# Design review: a minibinder for a cyanobacterial FERM domain-containing protein

Target, from a FERM domain-containing protein of Cyanobacteriota: MSTSDITPEILQTIDILETLETLLDIAPSSKIEEILQEVWIKVSETFPDDLKEATREDAGAEGLRRYIRVKTFFENPTEHPISPQELEAYYRNREPVDEDAADFFFLE

Starting binder, 93 residues: SAEEEELEARRLAIVQEFAEVRRIAKKYEVKGYKEIMREFAKDLGRLDDASLEEQLEILEELIEKLRKKILKEAKKTPPAVYARIEEELEELA

The predicted pose of the binder on its target:
Amino acid sequence: MSTSDITPEILQTIDILETLETLLDIAPSSKIEEILQEVWIKVSETFPDDLKEATREDAGAEGLRRYIRVKTFFENPTEHPISPQELEAYYRNREPVDEDAADFFFLE
Amino acid sequence: SAEEEELEARRLAIVQEFAEVRRIAKKYEVKGYKEIMREFAKDLGRLDDASLEEQLEILEELIEKLRKKILKEAKKTPPAVYARIEEELEELA
């Protein structure tokens, strides 16, 4: 998926997932947690397949935003730099990206 | 059953609408939205001892209460911003 396919609607959906995650943190009971988790899953099912896979692998709105930032960096590293810590967090949960990713750490 | 699945789908839709209302209130920095959110989260406890049908009645009450409180606070924003908030909230319905 190209980052040009990241629409405002997708970004809004990620914000909705963040809200549901916030509610999960303060849910008053396990029954309410189950309901909120079900909503979270249904909302996440509206994503394109690439984002659905990222959602399953790691996690939540912040993982998805990281995924998007990393893909955006690889498409245009000069315009969209990424921190070494964030790139390391991305690779911790995924297959290594090729040697071009190492050069990224020094663009800032 | 099919009827039970429809009620559960309606419940999910209302909870999603709540999250969308919060997104809108946060986007436009509506004053007091965090306190309104905490009230809603506390009120969700009413669902614990309720049947699915009762949960829907409670959720419909809560989402209407939330919309009203957000719109009341939104009237404190400039009229053009208020109109955008109202429009976006109406699109959820």

The site is a mostly helical surface spanning target residues Gln12 to Val43, where nonpolar side chains such as Ile16, Leu20, Leu23, Ile32 and Val39 lie among charged ones, including Glu38 and Lys42. The binder meets it with helices 1 and 2. Nothing here has been made or tested; all structures and outcomes are computed. Each step alters the working design, the best one so far, and is compared with it.

## 1. Ala19→Leu

Binder Ala19, on helix 1, rests against target Thr19 and Leu20. Leucine here is predicted to weaken binding. The variant has no reliably modelled placement, but the likely problem is too little room for a branched side chain. Alanine stays.

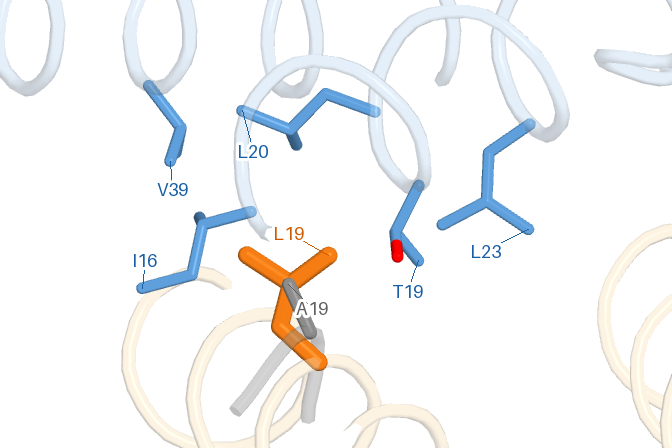
Ala19→Leu, with the old side chain in gray, the new one in orange and target residues, including Thr19 and Leu20, in blue. Each close-up shows one of several predicted models, with close polar atoms joined by dashes; only those that persist from model to model count as bonds in the text.

## 2. Arg11→Lys and Gln16→Glu

On helix 1, Arg11 touches target Ile35 and Gln16 touches target Val43. In simulations, the double variant binds far less favorably than the working design. Its position on the target is uncertain, and neither substitution can be blamed alone. Both look conservative, although lysine gives up arginine's broad, flat tip and glutamate adds a charge beside a nonpolar residue.

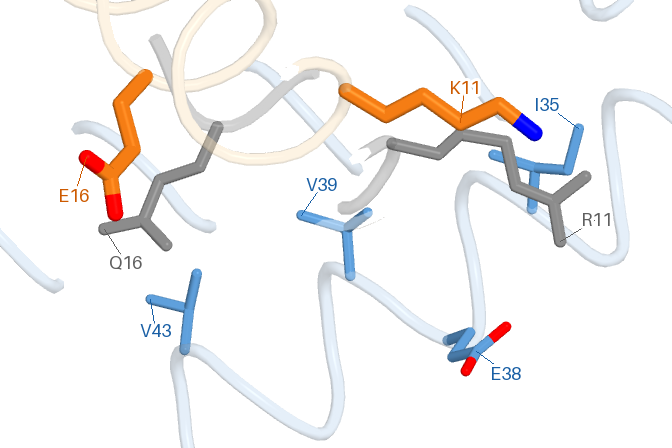
Arg11→Lys and Gln16→Glu, with target Ile35, Glu38, Val39 and Val43.

## 3. Glu20→Arg

Binder Glu20, also on helix 1, lies against target Ile16. With arginine, predicted affinity falls sharply. No dependable complex emerges to show why. Glutamate's reach and charge may both suit this spot, and arginine changes the two together.

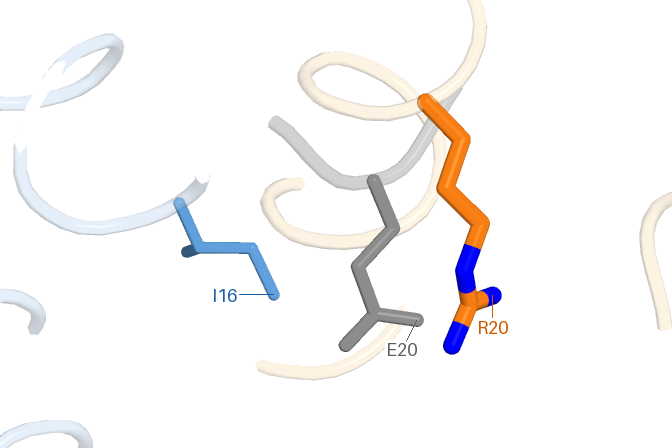
Glu20→Arg beside target Ile16.

## 4. Leu12→Glu

Leu12 on helix 1 contacts target Glu38, Val39 and Lys42. The computed effect of glutamate on binding is unfavorable. The new contacts cannot be assigned with confidence, but this design may miss leucine's nonpolar cover over target Val39.

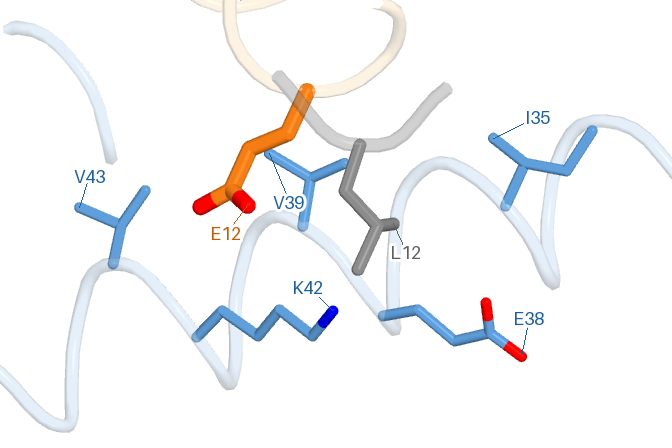
Leu12→Glu among target Glu38, Val39 and Lys42.

## 5. Gly45→Phe

Gly45, on helix 2, only grazes Pro28 in a target loop. The binder bearing phenylalanine is expected to hold the target far less well. Its placement is unresolved; possibly the ring needs more space than the loop leaves. The starting sequence remains the working design.

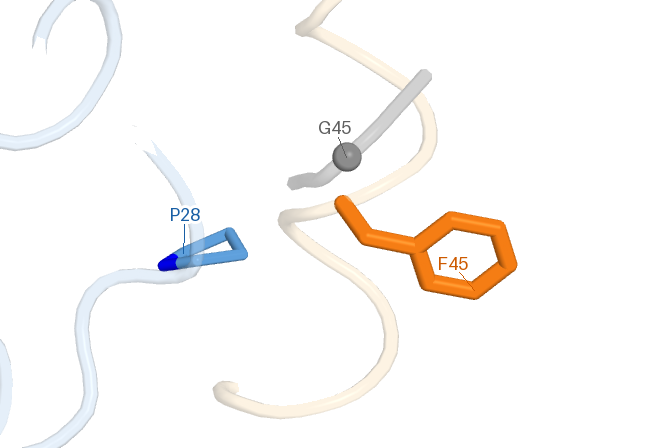
Gly45→Phe next to target Pro28.

## 6. Ala19→Met

This substitution puts a long, flexible side chain where binder Ala19 meets target Thr19 and Leu20. The prediction is that it greatly weakens binding. There is no trustworthy arrangement to inspect, but since both leucine and unbranched methionine do poorly, size is a likelier obstacle than branching.

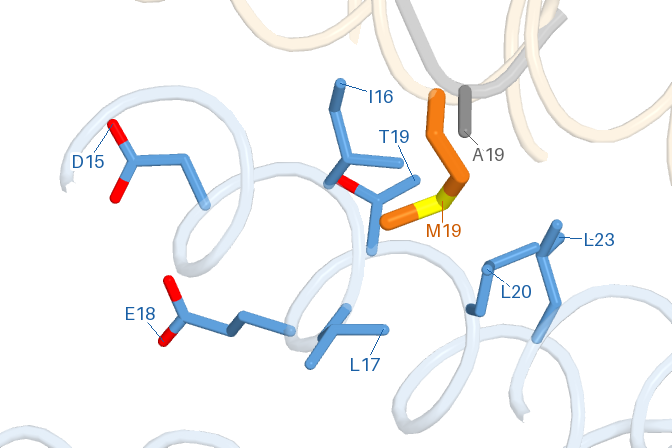
Ala19→Met laid onto the working design's pose, with target Ile16, Thr19, Leu20 and Leu23.

## 7. Arg22→Pro

Arg22, on helix 1, leans on target Thr19 and forms a hydrogen bond with it. In the simulated complex, the proline variant binds far more favorably, and it becomes the working design.

Pro22 still touches target Thr19, without the hydrogen bond. Binder Ala19 loses its contact with that threonine, and binder Asp48 loses a backbone hydrogen bond to target Lys31. These losses do not explain the gain, and proline usually strains a helix. Perhaps a nonpolar side chain suits the threonine's surroundings better than a long, charged one.

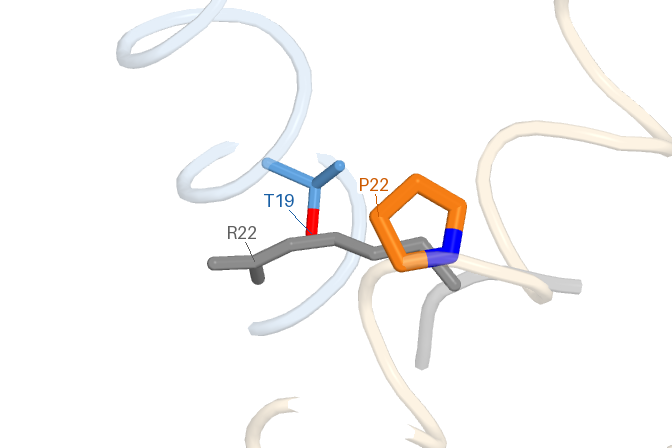
Arg22→Pro beside target Thr19.

## 8. Leu12→Glu and Ala19→Tyr

In the working design, Leu12 meets target Glu38 and Val39, while Ala19 meets target Leu20. Modelled affinity drops steeply when both are replaced, and no convincing complex forms. Crowding by tyrosine would fit the other results at binder position 19, but Glu12 has already been unfavorable alone and may contribute.

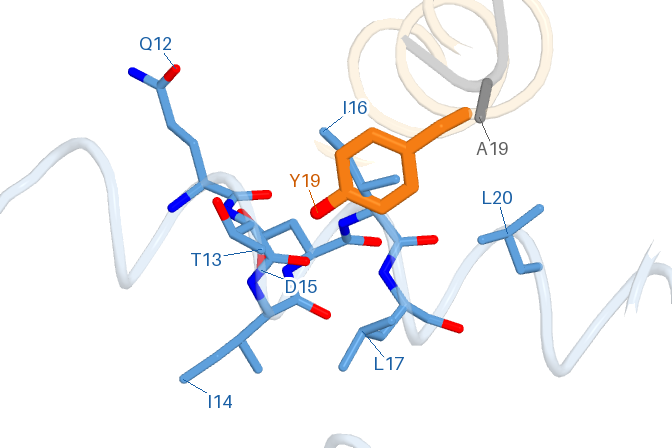
Ala19→Tyr laid onto the working design's pose, with target Asp15, Ile16 and Leu20.

## 9. Glu20→Lys and Ala41→Pro

Binder Glu20 touches target Ile16, and Ala41 on helix 2 touches target Ile26. The predicted effect of this pair is strongly unfavorable.

Both new residues keep those partners. Binder Leu44 moves from target Ile32 to Pro28, and binder Asp48 regains its backbone hydrogen bond to target Lys31. Proline may distort helix 2, and the charge reversal echoes step 3, but the two effects cannot be separated.

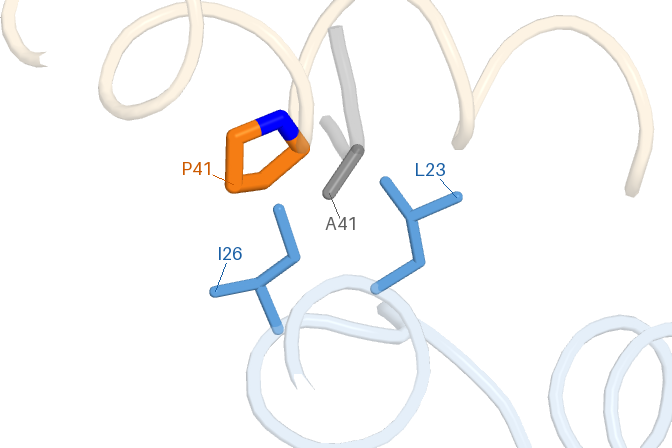
Ala41→Pro with target Leu23 and Ile26.

## 10. Leu12→Glu and Gly45→Glu

Binder Leu12 sits against target Glu38 and Val39, and binder Gly45 scarcely reaches target Pro28. With both glutamates, the binder is predicted to stick less well than the working design.

Glu12 contacts target Val39 and forms a salt bridge with target Lys42, but lies near the like charge of target Glu38. Glu45 rests on target Pro28, and the backbone bond from binder Asp48 to target Lys31 returns. Repulsion and the cost of drawing charges out of water may outweigh these additions.

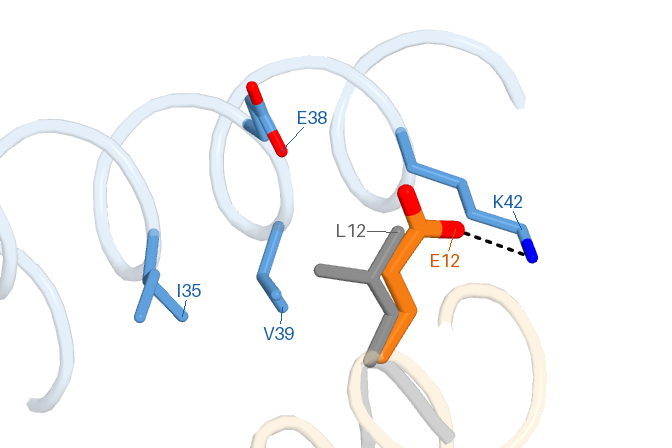
Leu12→Glu with target Ile35, Glu38, Val39 and Lys42.

## 11. Pro22→Phe and Phe40→Leu

Binder Pro22 contacts target Thr19, and Phe40 on helix 2 contacts target Leu23. Together the substitutions are expected to strengthen binding, and both enter the working design.

Phe22 lies against target Thr19, whereas Leu40 makes no lasting contact with the target. Binder Ala19 recovers target Thr19, and binder Met37 gains target Thr22. Phenylalanine may keep a nonpolar contact while relieving helix strain, and the smaller leucine may let the helices settle. Neither can be credited alone.

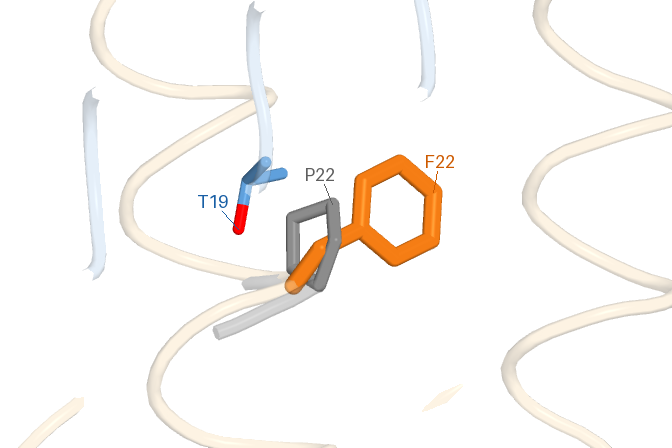
Pro22→Phe beside target Thr19.

## 12. Leu12→Phe

Binder Leu12 still covers target Glu38 and Val39. In simulations, the phenylalanine variant binds about as favorably as the working design, so leucine stays.

The ring reaches target Val39, Lys42 and Val43. Binder Arg11 gains a salt bridge to target Glu38, while binder Gln16 loses touch with target Val39. The position seems to have room for a larger nonpolar group, with gains and losses roughly balanced.

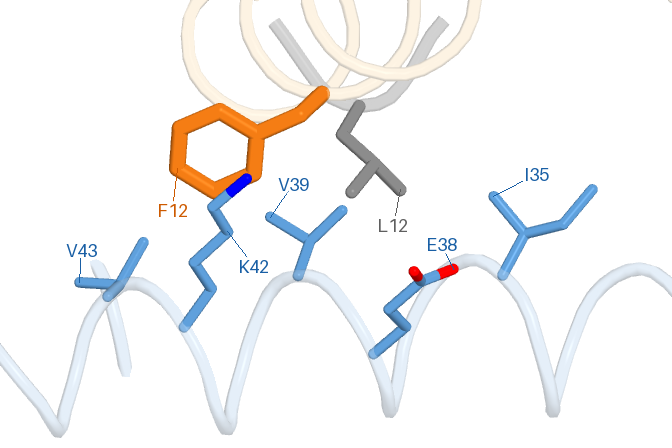
Leu12→Phe among target Glu38, Val39, Lys42 and Val43.

## 13. Arg23→Gln and Leu44→Pro

Arg23 on helix 1 lies along target Gln12 and Asp15, and Leu44 on helix 2 meets target Ile32. Computed affinity for the double variant falls a long way, and its binding geometry is uncertain. Removing a positive charge near the target aspartate could be responsible, as could trading a nonpolar contact for a helix-bending proline.

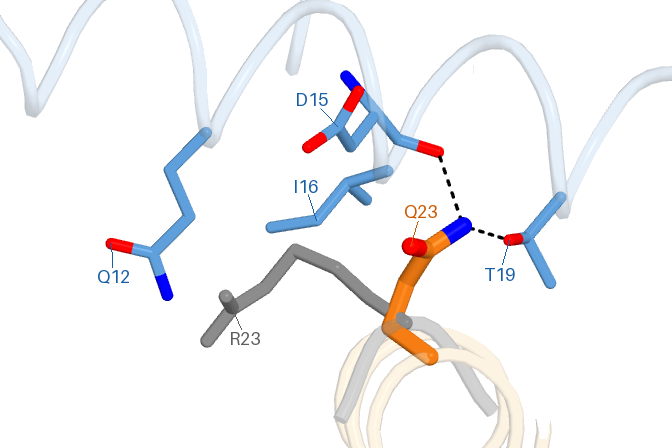
Arg23→Gln with target Gln12, Asp15, Ile16 and Thr19.

## 14. Arg11→Tyr and Glu20→Trp

Binder Arg11 and Glu20 rest on target Ile35 and Ile16, respectively. The modelled effect of making both aromatic is highly unfavorable.

Tyr11 keeps its partner, but Trp20 finds no steady contact and the binder shifts. Binder Val15 and Gln16 leave target Val39, and binder Leu12 trades target Glu38 for Val43. Binder Glu8 pairs with target Lys42 while nearing the like charge of target Glu38. One or both rings probably unseat helix 1.

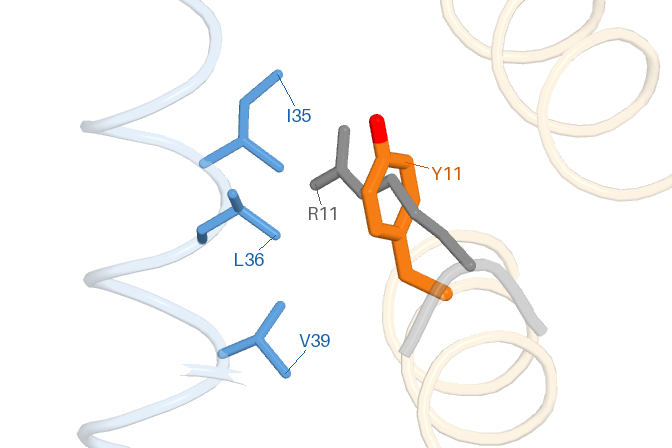
Arg11→Tyr, with the working design laid onto the variant's pose, near target Ile35, Leu36 and Val39.

## 15. Ala19→Leu and Glu20→Asp

Binder Ala19 touches target Thr19 and Leu20, and its neighbor Glu20 touches target Ile16. The binder carrying both substitutions is predicted to grip far more weakly.

Leu19 contacts target Ile16 as well as Thr19 and Leu20, while the shorter Asp20 hardly reaches that isoleucine. Leucine's wider contact may reflect crowding, in line with step 1, and keeping the charge at binder position 20 may not make up for lost length.

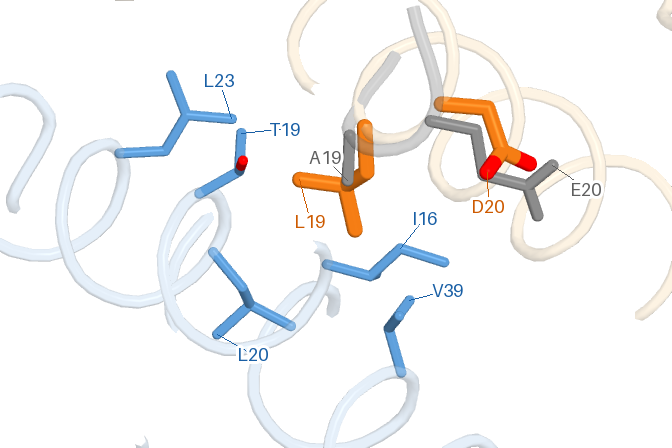
Ala19→Leu and Glu20→Asp with target Ile16, Thr19 and Leu20.

## 16. Leu12→Glu and Leu66→Tyr

Binder Leu12 meets target Glu38 and Val39, whereas Leu66, on helix 3, has no consistent target contact. The pair is expected to leave binding about unchanged, and neither substitution is kept.

Glu12 again touches target Val39 and bridges to target Lys42, close to the like-charged Glu38; Tyr66 stays off the interface. Binder Asp48 regains its backbone bond to target Lys31, while binder Gln16 and Phe22 lose target Val39 and Thr19, respectively. The contacts do not show why the earlier penalty with Glu12 is absent; the changed working design or Tyr66 might offset it.

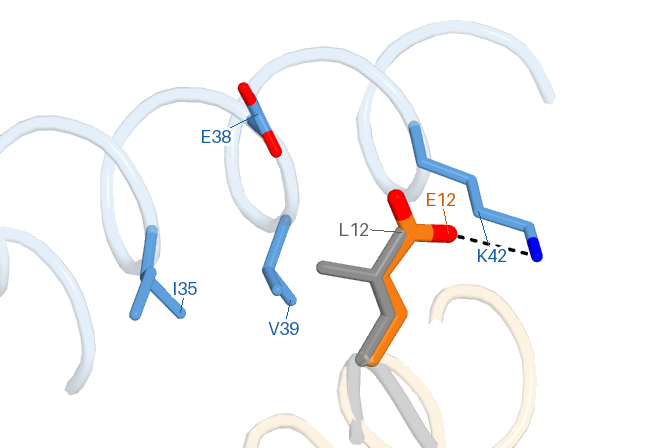
Leu12→Glu near target Glu38, Val39 and Lys42.

## The best design and what the target wants

The best design comes from step 11: SAEEEELEARRLAIVQEFAEVFRIAKKYEVKGYKEIMRELAKDLGRLDDASLEEQLEILEELIEKLRKKILKEAKKTPPAVYARIEEELEELA

It differs from the start by Arg22→Phe and Phe40→Leu and is predicted to bind far better, with a confidently modelled interface.

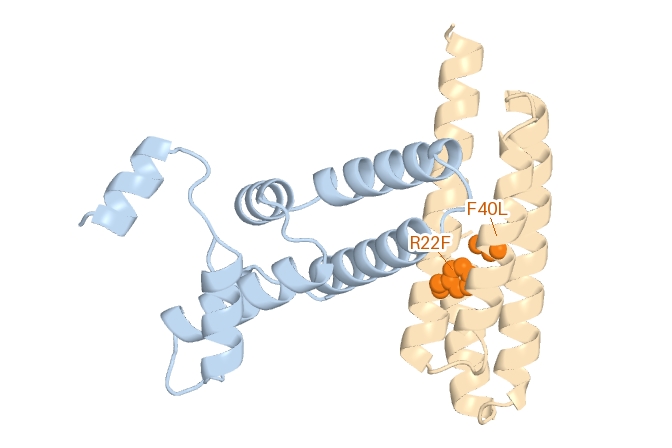
The whole final complex, with the target in pale blue, the binder in pale orange and side chains that differ from the start as orange spheres.

The predictions favor a largely nonpolar center. On helix 1, Leu12 and Val15 cover target Val39, and a small Ala19 fits against target Thr19 and Leu20. Binder position 12 accepts leucine or phenylalanine, while position 22 does better with a nonpolar residue than with arginine. On helix 2, Met37 meets target Thr22 and Leu23, Ala41 meets target Ile26, and Leu44 and Leu47 share target Ile32.

Long polar side chains supply further packing: binder Arg11 on target Ile35, Glu20 on target Ile16, and Arg23 on target Gln12 and Asp15. Binder Gln16 and Asp48 form hydrogen bonds with target Lys42 and Ser29, respectively, and binder Lys26 forms a salt bridge with target Glu18.

The predictions disfavor larger residues at binder position 19, phenylalanine at 45 and arginine at 20; other replacements of Glu20 also fare badly, though always in pairs. Glutamate at 12 never accompanies a gain, despite its salt bridge. Prolines at 41 and 44 are suspect, but neither is tested alone.